Substitutions in a helical minibinder against a lipoyl-binding domain

A leucine, exposed on a strand and flanked by glutamates, marked this site on a lipoyl-binding domain-containing protein from Pseudomonadota. The binder was an 86-residue minibinder that met it with two helices. All structures and binding effects here were computed rather than measured, so each is a prediction.

Target sequence: MIYKLLVPGPIDDVEQVRVLEWHGEEGHAFAQGELVVELETHKALVEVRAGQAGILRSVISREGDWVDIGSPLGLLSDKADEPVPESLEELAEMALSFEVS

Starting binder: SQEEELEAEFARESDALMQKHMRKKNALRRNYERRIAKAGGEEAERLKREFQREKAELFNRYKRQLRALMADQERRRIALRAALAQ

Structure prediction before any mutation:
Amino acid sequence: MIYKLLVPGPIDDVEQVRVLEWHGEEGHAFAQGELVVELETHKALVEVRAGQAGILRSVISREGDWVDIGSPLGLLSDKADEPVPESLEELAEMALSFEVS
Amino acid sequence: SQEEELEAEFARESDALMQKHMRKKNALRRNYERRIAKAGGEEAERLKREFQREKAELFNRYKRQLRALMADQERRRIALRAALAQ
Repeated sequence: MIYKLLVPGPIDDVEQVRVLEWHGEEGHAFAQGELVVELETHKALVEVRAGQAGILRSVISREGDWVDIGSPLGLLSDKADEPVPESLEELAEMALSFEVS
Repeated sequence: SQEEELEAEFARESDALMQKHMRKKNALRRNYERRIAKAGGEEAERLKREFQREKAELFNRYKRQLRALMADQERRRIALRAALAQ
């Protein structure tokens, strides 16, 4: 199954975040609880962790990009060789946890 | 407004810090790529692990710098608001 990882929210007084660091390249297998991506707001950092295992298939929001809350960050899959669709609209959401610091 | 100008300055400061970090990260990656290409087997795998550790350390230093910058920006934001309220 292919999942879309979304910018988490709501975050108080935050409409956009900047992608600081992806903690794996395309093809990286993230375990549940593993740090996937770190983001910045105007006043805090946001750590995003995988809420389920998944293989990073595509980076949509790249390091340095400003993106809206709820925008897609990337695509993950259960298996390395699953076809990645062109449309994101009907994809399941990747489970995540996040911490604002 | 003065507030908008201050926020634009903060964005430029944060962007400059990130660009500096990205230059350091890119230099680190290129150095390890050359060394890994010359190595084989076990040594190449050791170098890959070392690269990940050094990349993580570089990012942690960047995060400390960014947090310090954000704290300074917040103090400056508060000072402007106080000045405008008078």

That leucine, target Leu20, was surrounded by binder Met18 from the first helix and Phe59, Tyr62 and Leu66 from the second. Around it, binder Asp15 paired with target Arg18, binder Lys25 with target Glu21 and Glu63, and binder Lys63 with target Glu38. Each variant was made from the best design so far, the template, and judged against it.

The takeaway for K63L+L66Y was that predicted binding deteriorated sharply. In the second helix, binder Lys63 had bridged to target Glu38, while binder Leu66 had nestled among target Leu20, Glu40 and Leu45. The variant could not be placed reliably on the target. Losing the charge pair or crowding in a large ring could each have been responsible.

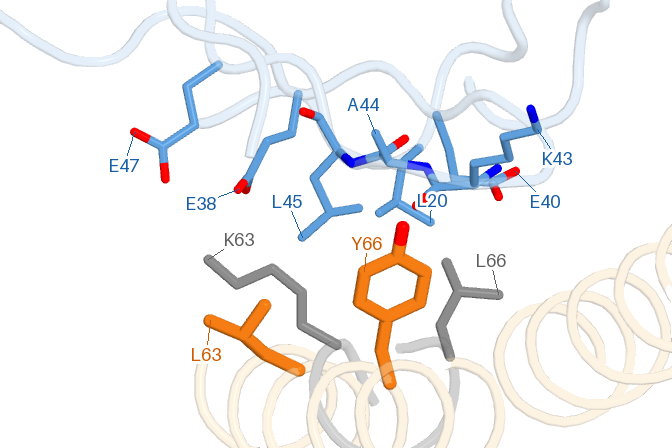
K63L+L66Y, with old side chains gray, new ones orange, and target residues including Leu20, Glu38, Glu40 and Leu45 blue. Only one of the repeated predictions is pictured each time, with dashes for its possible hydrogen bonds; only those that persist from model to model count as bonds in the text.

With R61K+M70F, the binder's computed affinity rose. Both positions lay in the second helix, but neither residue at 61 made lasting contact. Binder Met70 had rested on target Glu40, Lys43 and Ala44, and phenylalanine kept these and reached His42. A stiffer hydrophobic group may have fitted this turn better, although the substitutions were not tested separately. The pair became the template.

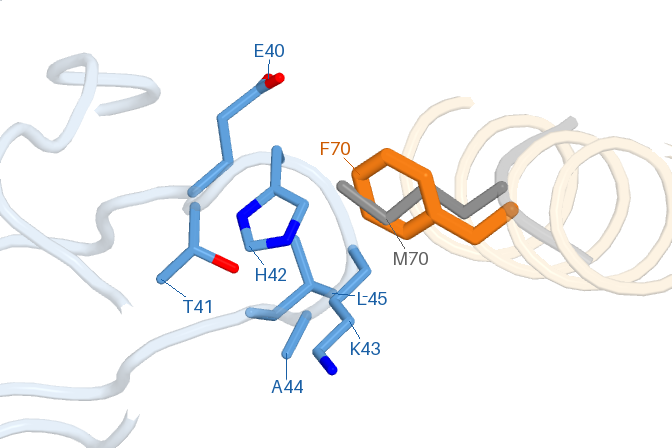
M70F beside target Glu40, His42, Lys43 and Ala44.

The calculation for S14V+M18K gave much weaker binding. In the first helix, binder Ser14 had made a backbone hydrogen bond with target Arg18, and binder Met18 had covered target Arg18 and Leu20. No dependable arrangement of the complex emerged. A lysine between a leucine and an arginine would plausibly be unwelcome, but the valine may have contributed too.

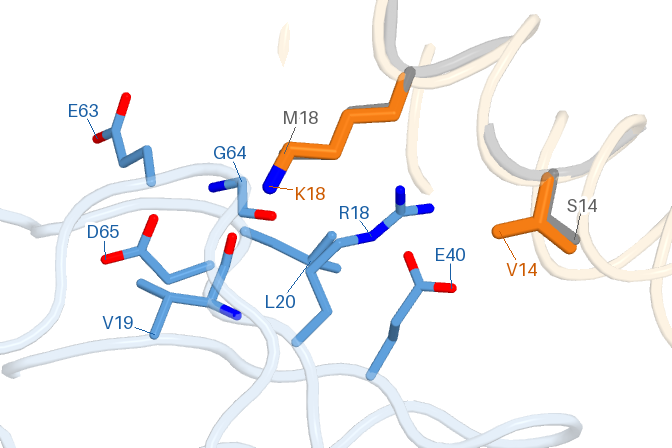
S14V+M18K, superimposed on the template's pose, near target Arg18, Leu20 and Gly64.

Relative to the template, K63L+R67M greatly weakened the modelled association. Binder Lys63 and Arg67 had both leaned on target Leu45, with their tips engaging target Glu38 and Ser101, respectively. Nonpolar replacements could not supply those polar interactions, which may be why the binder's position became uncertain.

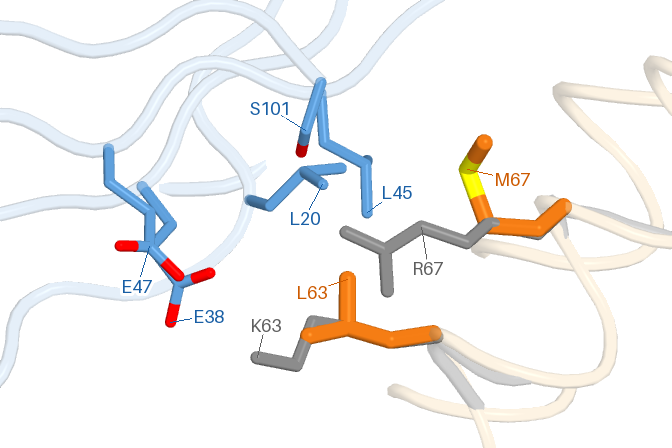
K63L+R67M, superimposed on the template's pose, near target Glu38, Leu45 and Ser101.

The F70Q+Q73N variant was expected to bind less avidly than the template. Binder Gln70 hydrogen-bonded to the backbone of target Thr41 and Ala44 but gave up the ring's packing against Glu40 and His42. Shortening binder Gln73 removed a glancing touch on target His42. Elsewhere, binder Phe10 reached that histidine and binder Ser14 switched from target Arg18 to Glu40. The new interactions apparently did not repay the lost hydrophobic cover.

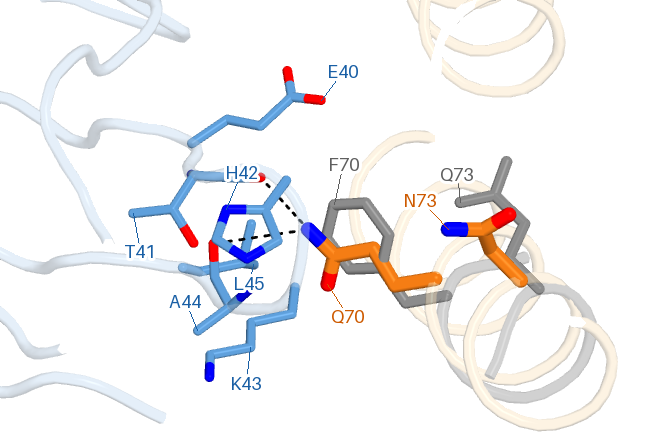
F70Q+Q73N beside target Thr41, His42, Lys43 and Ala44.

A single substitution in the second helix, R67H, weakened predicted binding. Histidine still lay against target Leu45 but lost the hydrogen bond to Ser101, the last residue of the target chain. A new salt bridge from binder Lys63 to target Glu47 did not compensate. Histidine was probably too short to serve both of arginine's partners.

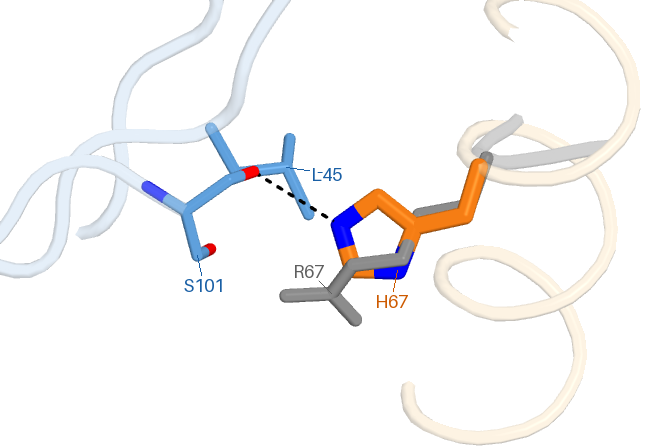
R67H with target Leu45 and Ser101.

For L66F+R67A, the upshot was a steep decline in predicted binding. Binder Phe66 spread from target Glu40 onto Lys43, Ala44 and Leu45, whereas binder Ala67 lost hold of the target altogether. Farther away, binder Lys25 parted from target Glu21 and binder Phe59 from target His23. The ring may have shifted the helices, compounding the loss of the arginine.

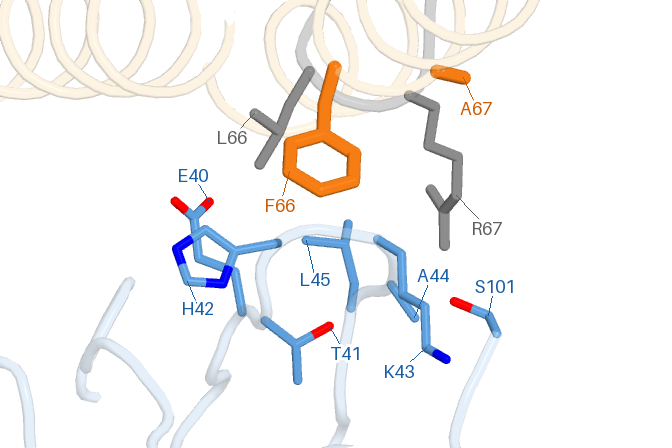
L66F+R67A near target Glu40, Lys43, Leu45 and Ser101.

When the binder took on S14R+R81K, its predicted affinity rose. Binder Arg14 traded serine's backbone hydrogen bond with target Arg18 for a salt bridge to Glu40, and it both lay against target His42 and hydrogen-bonded to its backbone. Position 81, in the second helix, stayed clear of the target. The long cation reaching an acidic partner was therefore the likelier cause, though it was not isolated. Both substitutions were carried forward.

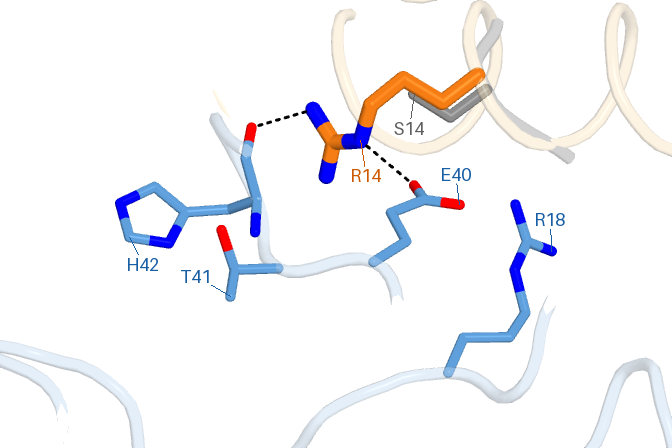
S14R with target Arg18, Glu40 and His42.

Weaker binding was computed for E7V+M22R, both in the first helix. Binder Glu7 had only grazed target His42, and valine made no stable contact. Binder Met22 had brushed target Glu63, and arginine merely skimmed Glu63 and Gly64 without forming a salt bridge. Some polar contacts even appeared elsewhere, so the contacts did not explain the decline.

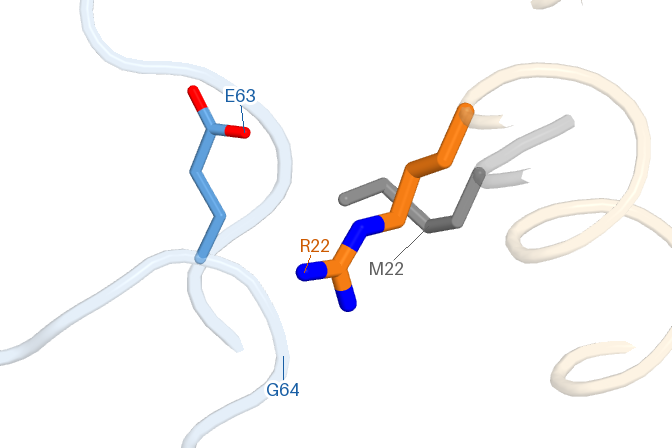
M22R near target Glu63 and Gly64.

Compared with the template, F70L left the modelled association about the same. Binder Leu70 held target Lys43 and Ala44 while releasing His42 and Leu45, and binder Leu66 regained target Leu20. An aromatic ring thus seemed dispensable, perhaps because binder Arg14 now attended to the histidine. The template kept Phe70.

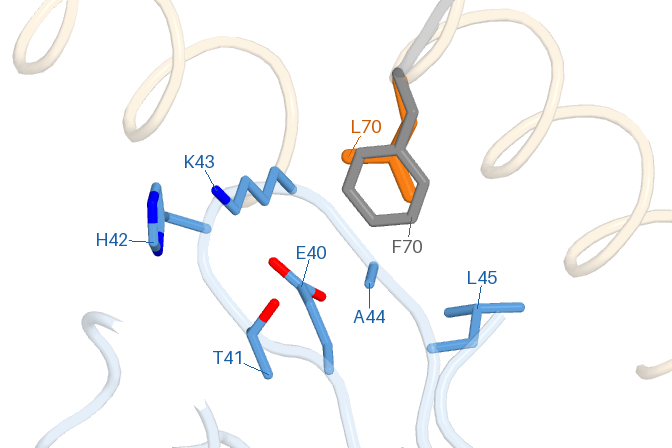
F70L beside target His42, Lys43, Ala44 and Leu45.

The Y62W+L66K variant was predicted to bind far less avidly. Binder Trp62 stayed on target Leu20, and binder Lys66, replacing a leucine by now only lightly engaged, formed a salt bridge with target Glu40. However, binder Phe59 came off target Leu20, and binder Met18 and Lys63 lost their packing on target Gly64 and Glu38, respectively. Extra bulk or charge beside the hydrophobic center probably disturbed its neighbors.

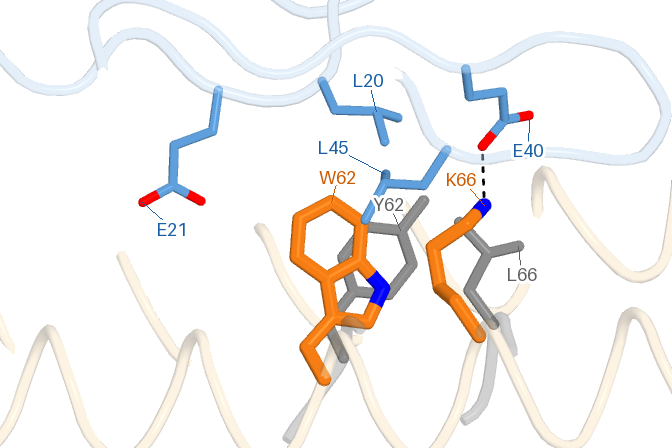
Y62W+L66K near target Leu20, Glu21, Glu40 and Leu45.

A lone substitution in the first helix, M18F, strengthened predicted binding. Phenylalanine touched the same target residues as methionine, namely Arg18, Leu20 and Gly64, while binder Phe70 slipped off target Leu45. With no new partner to explain the gain, a reasonable inference is that a broad, rigid ring covered the same patch more effectively. This variant became the template.

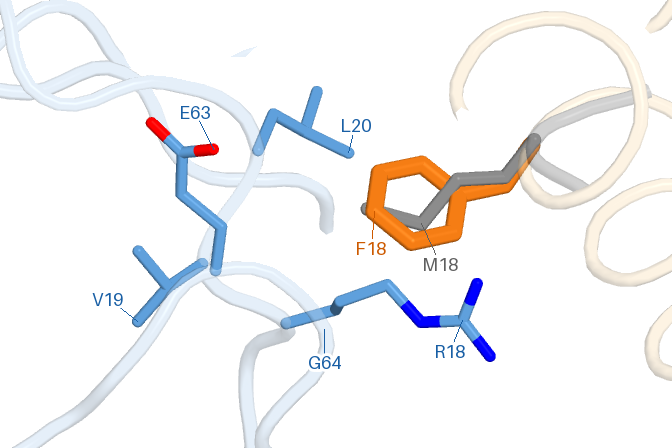
M18F against target Arg18, Leu20 and Gly64.

The verdict on R29K+F70Y was that predicted binding held steady. Binder position 29, in the first helix, had no persistent partner before or after. Binder Tyr70 preserved the packing on target His42, Lys43 and Ala44 and added hydrogen bonds to the backbone of Thr41 and Ala44. These may only have offset the cost of taking the hydroxyl out of water. Neither substitution was kept.

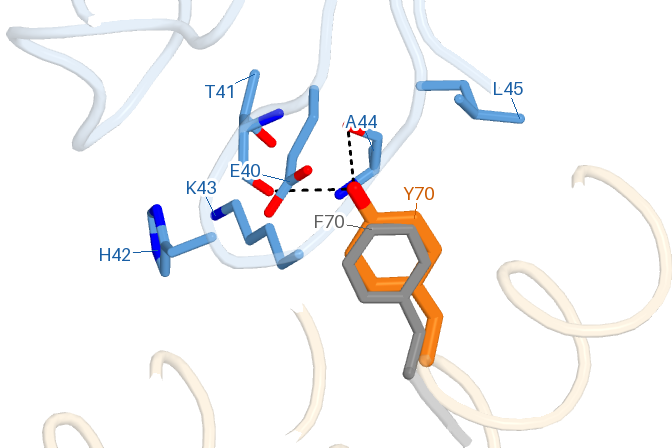
F70Y beside target Thr41, His42, Lys43 and Ala44.

With F18M+K55L, computed affinity fell a long way. Binder Met18 retained the ring's partners, and position 55 in the second helix only brushed target Glu21 as either residue. The reversion presumably surrendered the earlier gain, but the larger drop suggested a cost from K55L too, possibly from removing a positive charge near an acidic surface.

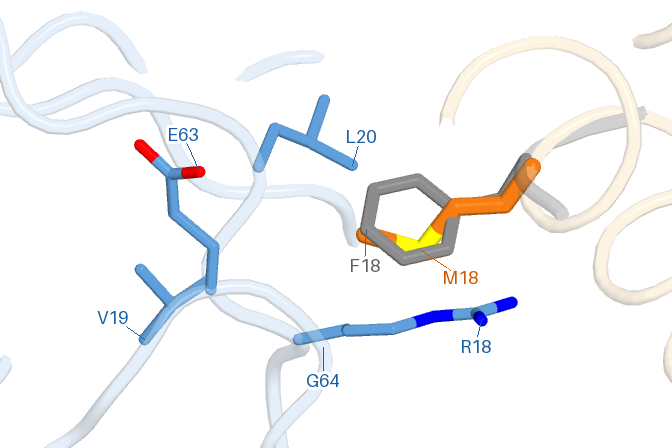
F18M against target Arg18, Leu20 and Gly64.

Essentially unaltered binding was computed for F18Y+R67Y. Binder Tyr18 kept the ring's packing and added hydrogen bonds to the backbone of target Val19, Leu20 and Gly64. Binder Tyr67, like arginine, lay on target Leu45 and hydrogen-bonded to Ser101. Each tyrosine may have been an adequate substitute, or a gain at one may have masked a loss at the other. The template stayed as it was.

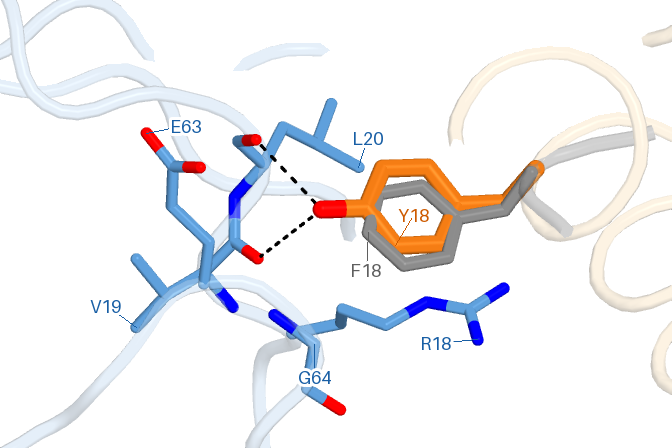
F18Y with target Arg18, Val19, Leu20 and Gly64.

A substitution in each helix, F10L+F70L, left predicted binding about where it was. Binder position 10 had no stable contact either way. Binder Leu70 again kept target Lys43 and Ala44 but lost His42, whose backbone gained a hydrogen bond from binder Arg77. This agreed with the earlier tolerance of leucine, and the pair was not adopted.

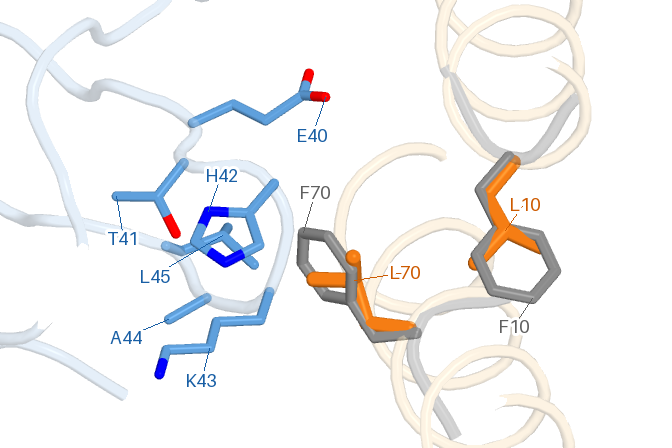
F10L+F70L near target His42, Lys43 and Ala44.

The best design overall carried S14R+M18F+R61K+M70F+R81K. It had a confidently modelled interface and was predicted to bind far better than the starting binder.

Final binder: SQEEELEAEFARERDALFQKHMRKKNALRRNYERRIAKAGGEEAERLKREFQREKAELFNKYKRQLRALFADQERRRIALKAALAQ

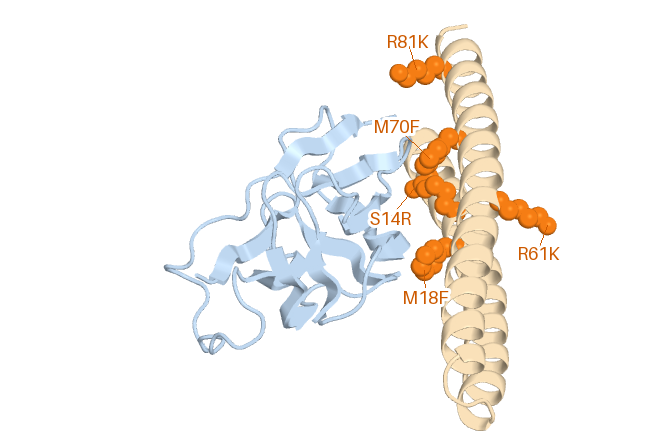
The final complex, with the target pale blue, the binder pale orange, and side chains that differ from the start as orange spheres.

Taken together, the predictions favored aromatic cover over target Leu20, supplied by binder Phe18, Phe59 and Tyr62, with complementary charges around it. Binder Arg14, Lys25 and Lys63 met the target's glutamates, and binder Asp15 met target Arg18, although positions 15, 25 and 59 were never varied. Binder position 67 appeared to need a side chain long enough to cross target Leu45 and hydrogen-bond to Ser101. Position 70 suited a substantial hydrophobic group against the target's turn, with phenylalanine, leucine and tyrosine faring alike.

Extra hydrogen bonds to the target's backbone did not by themselves ensure better predicted binding. The predictions argued against shortening binder Arg67 and, on the evidence of paired substitutions only, against removing the charge at binder position 55 or 63, or placing lysine at 18, glutamine at 70, or a ring or lysine at 66.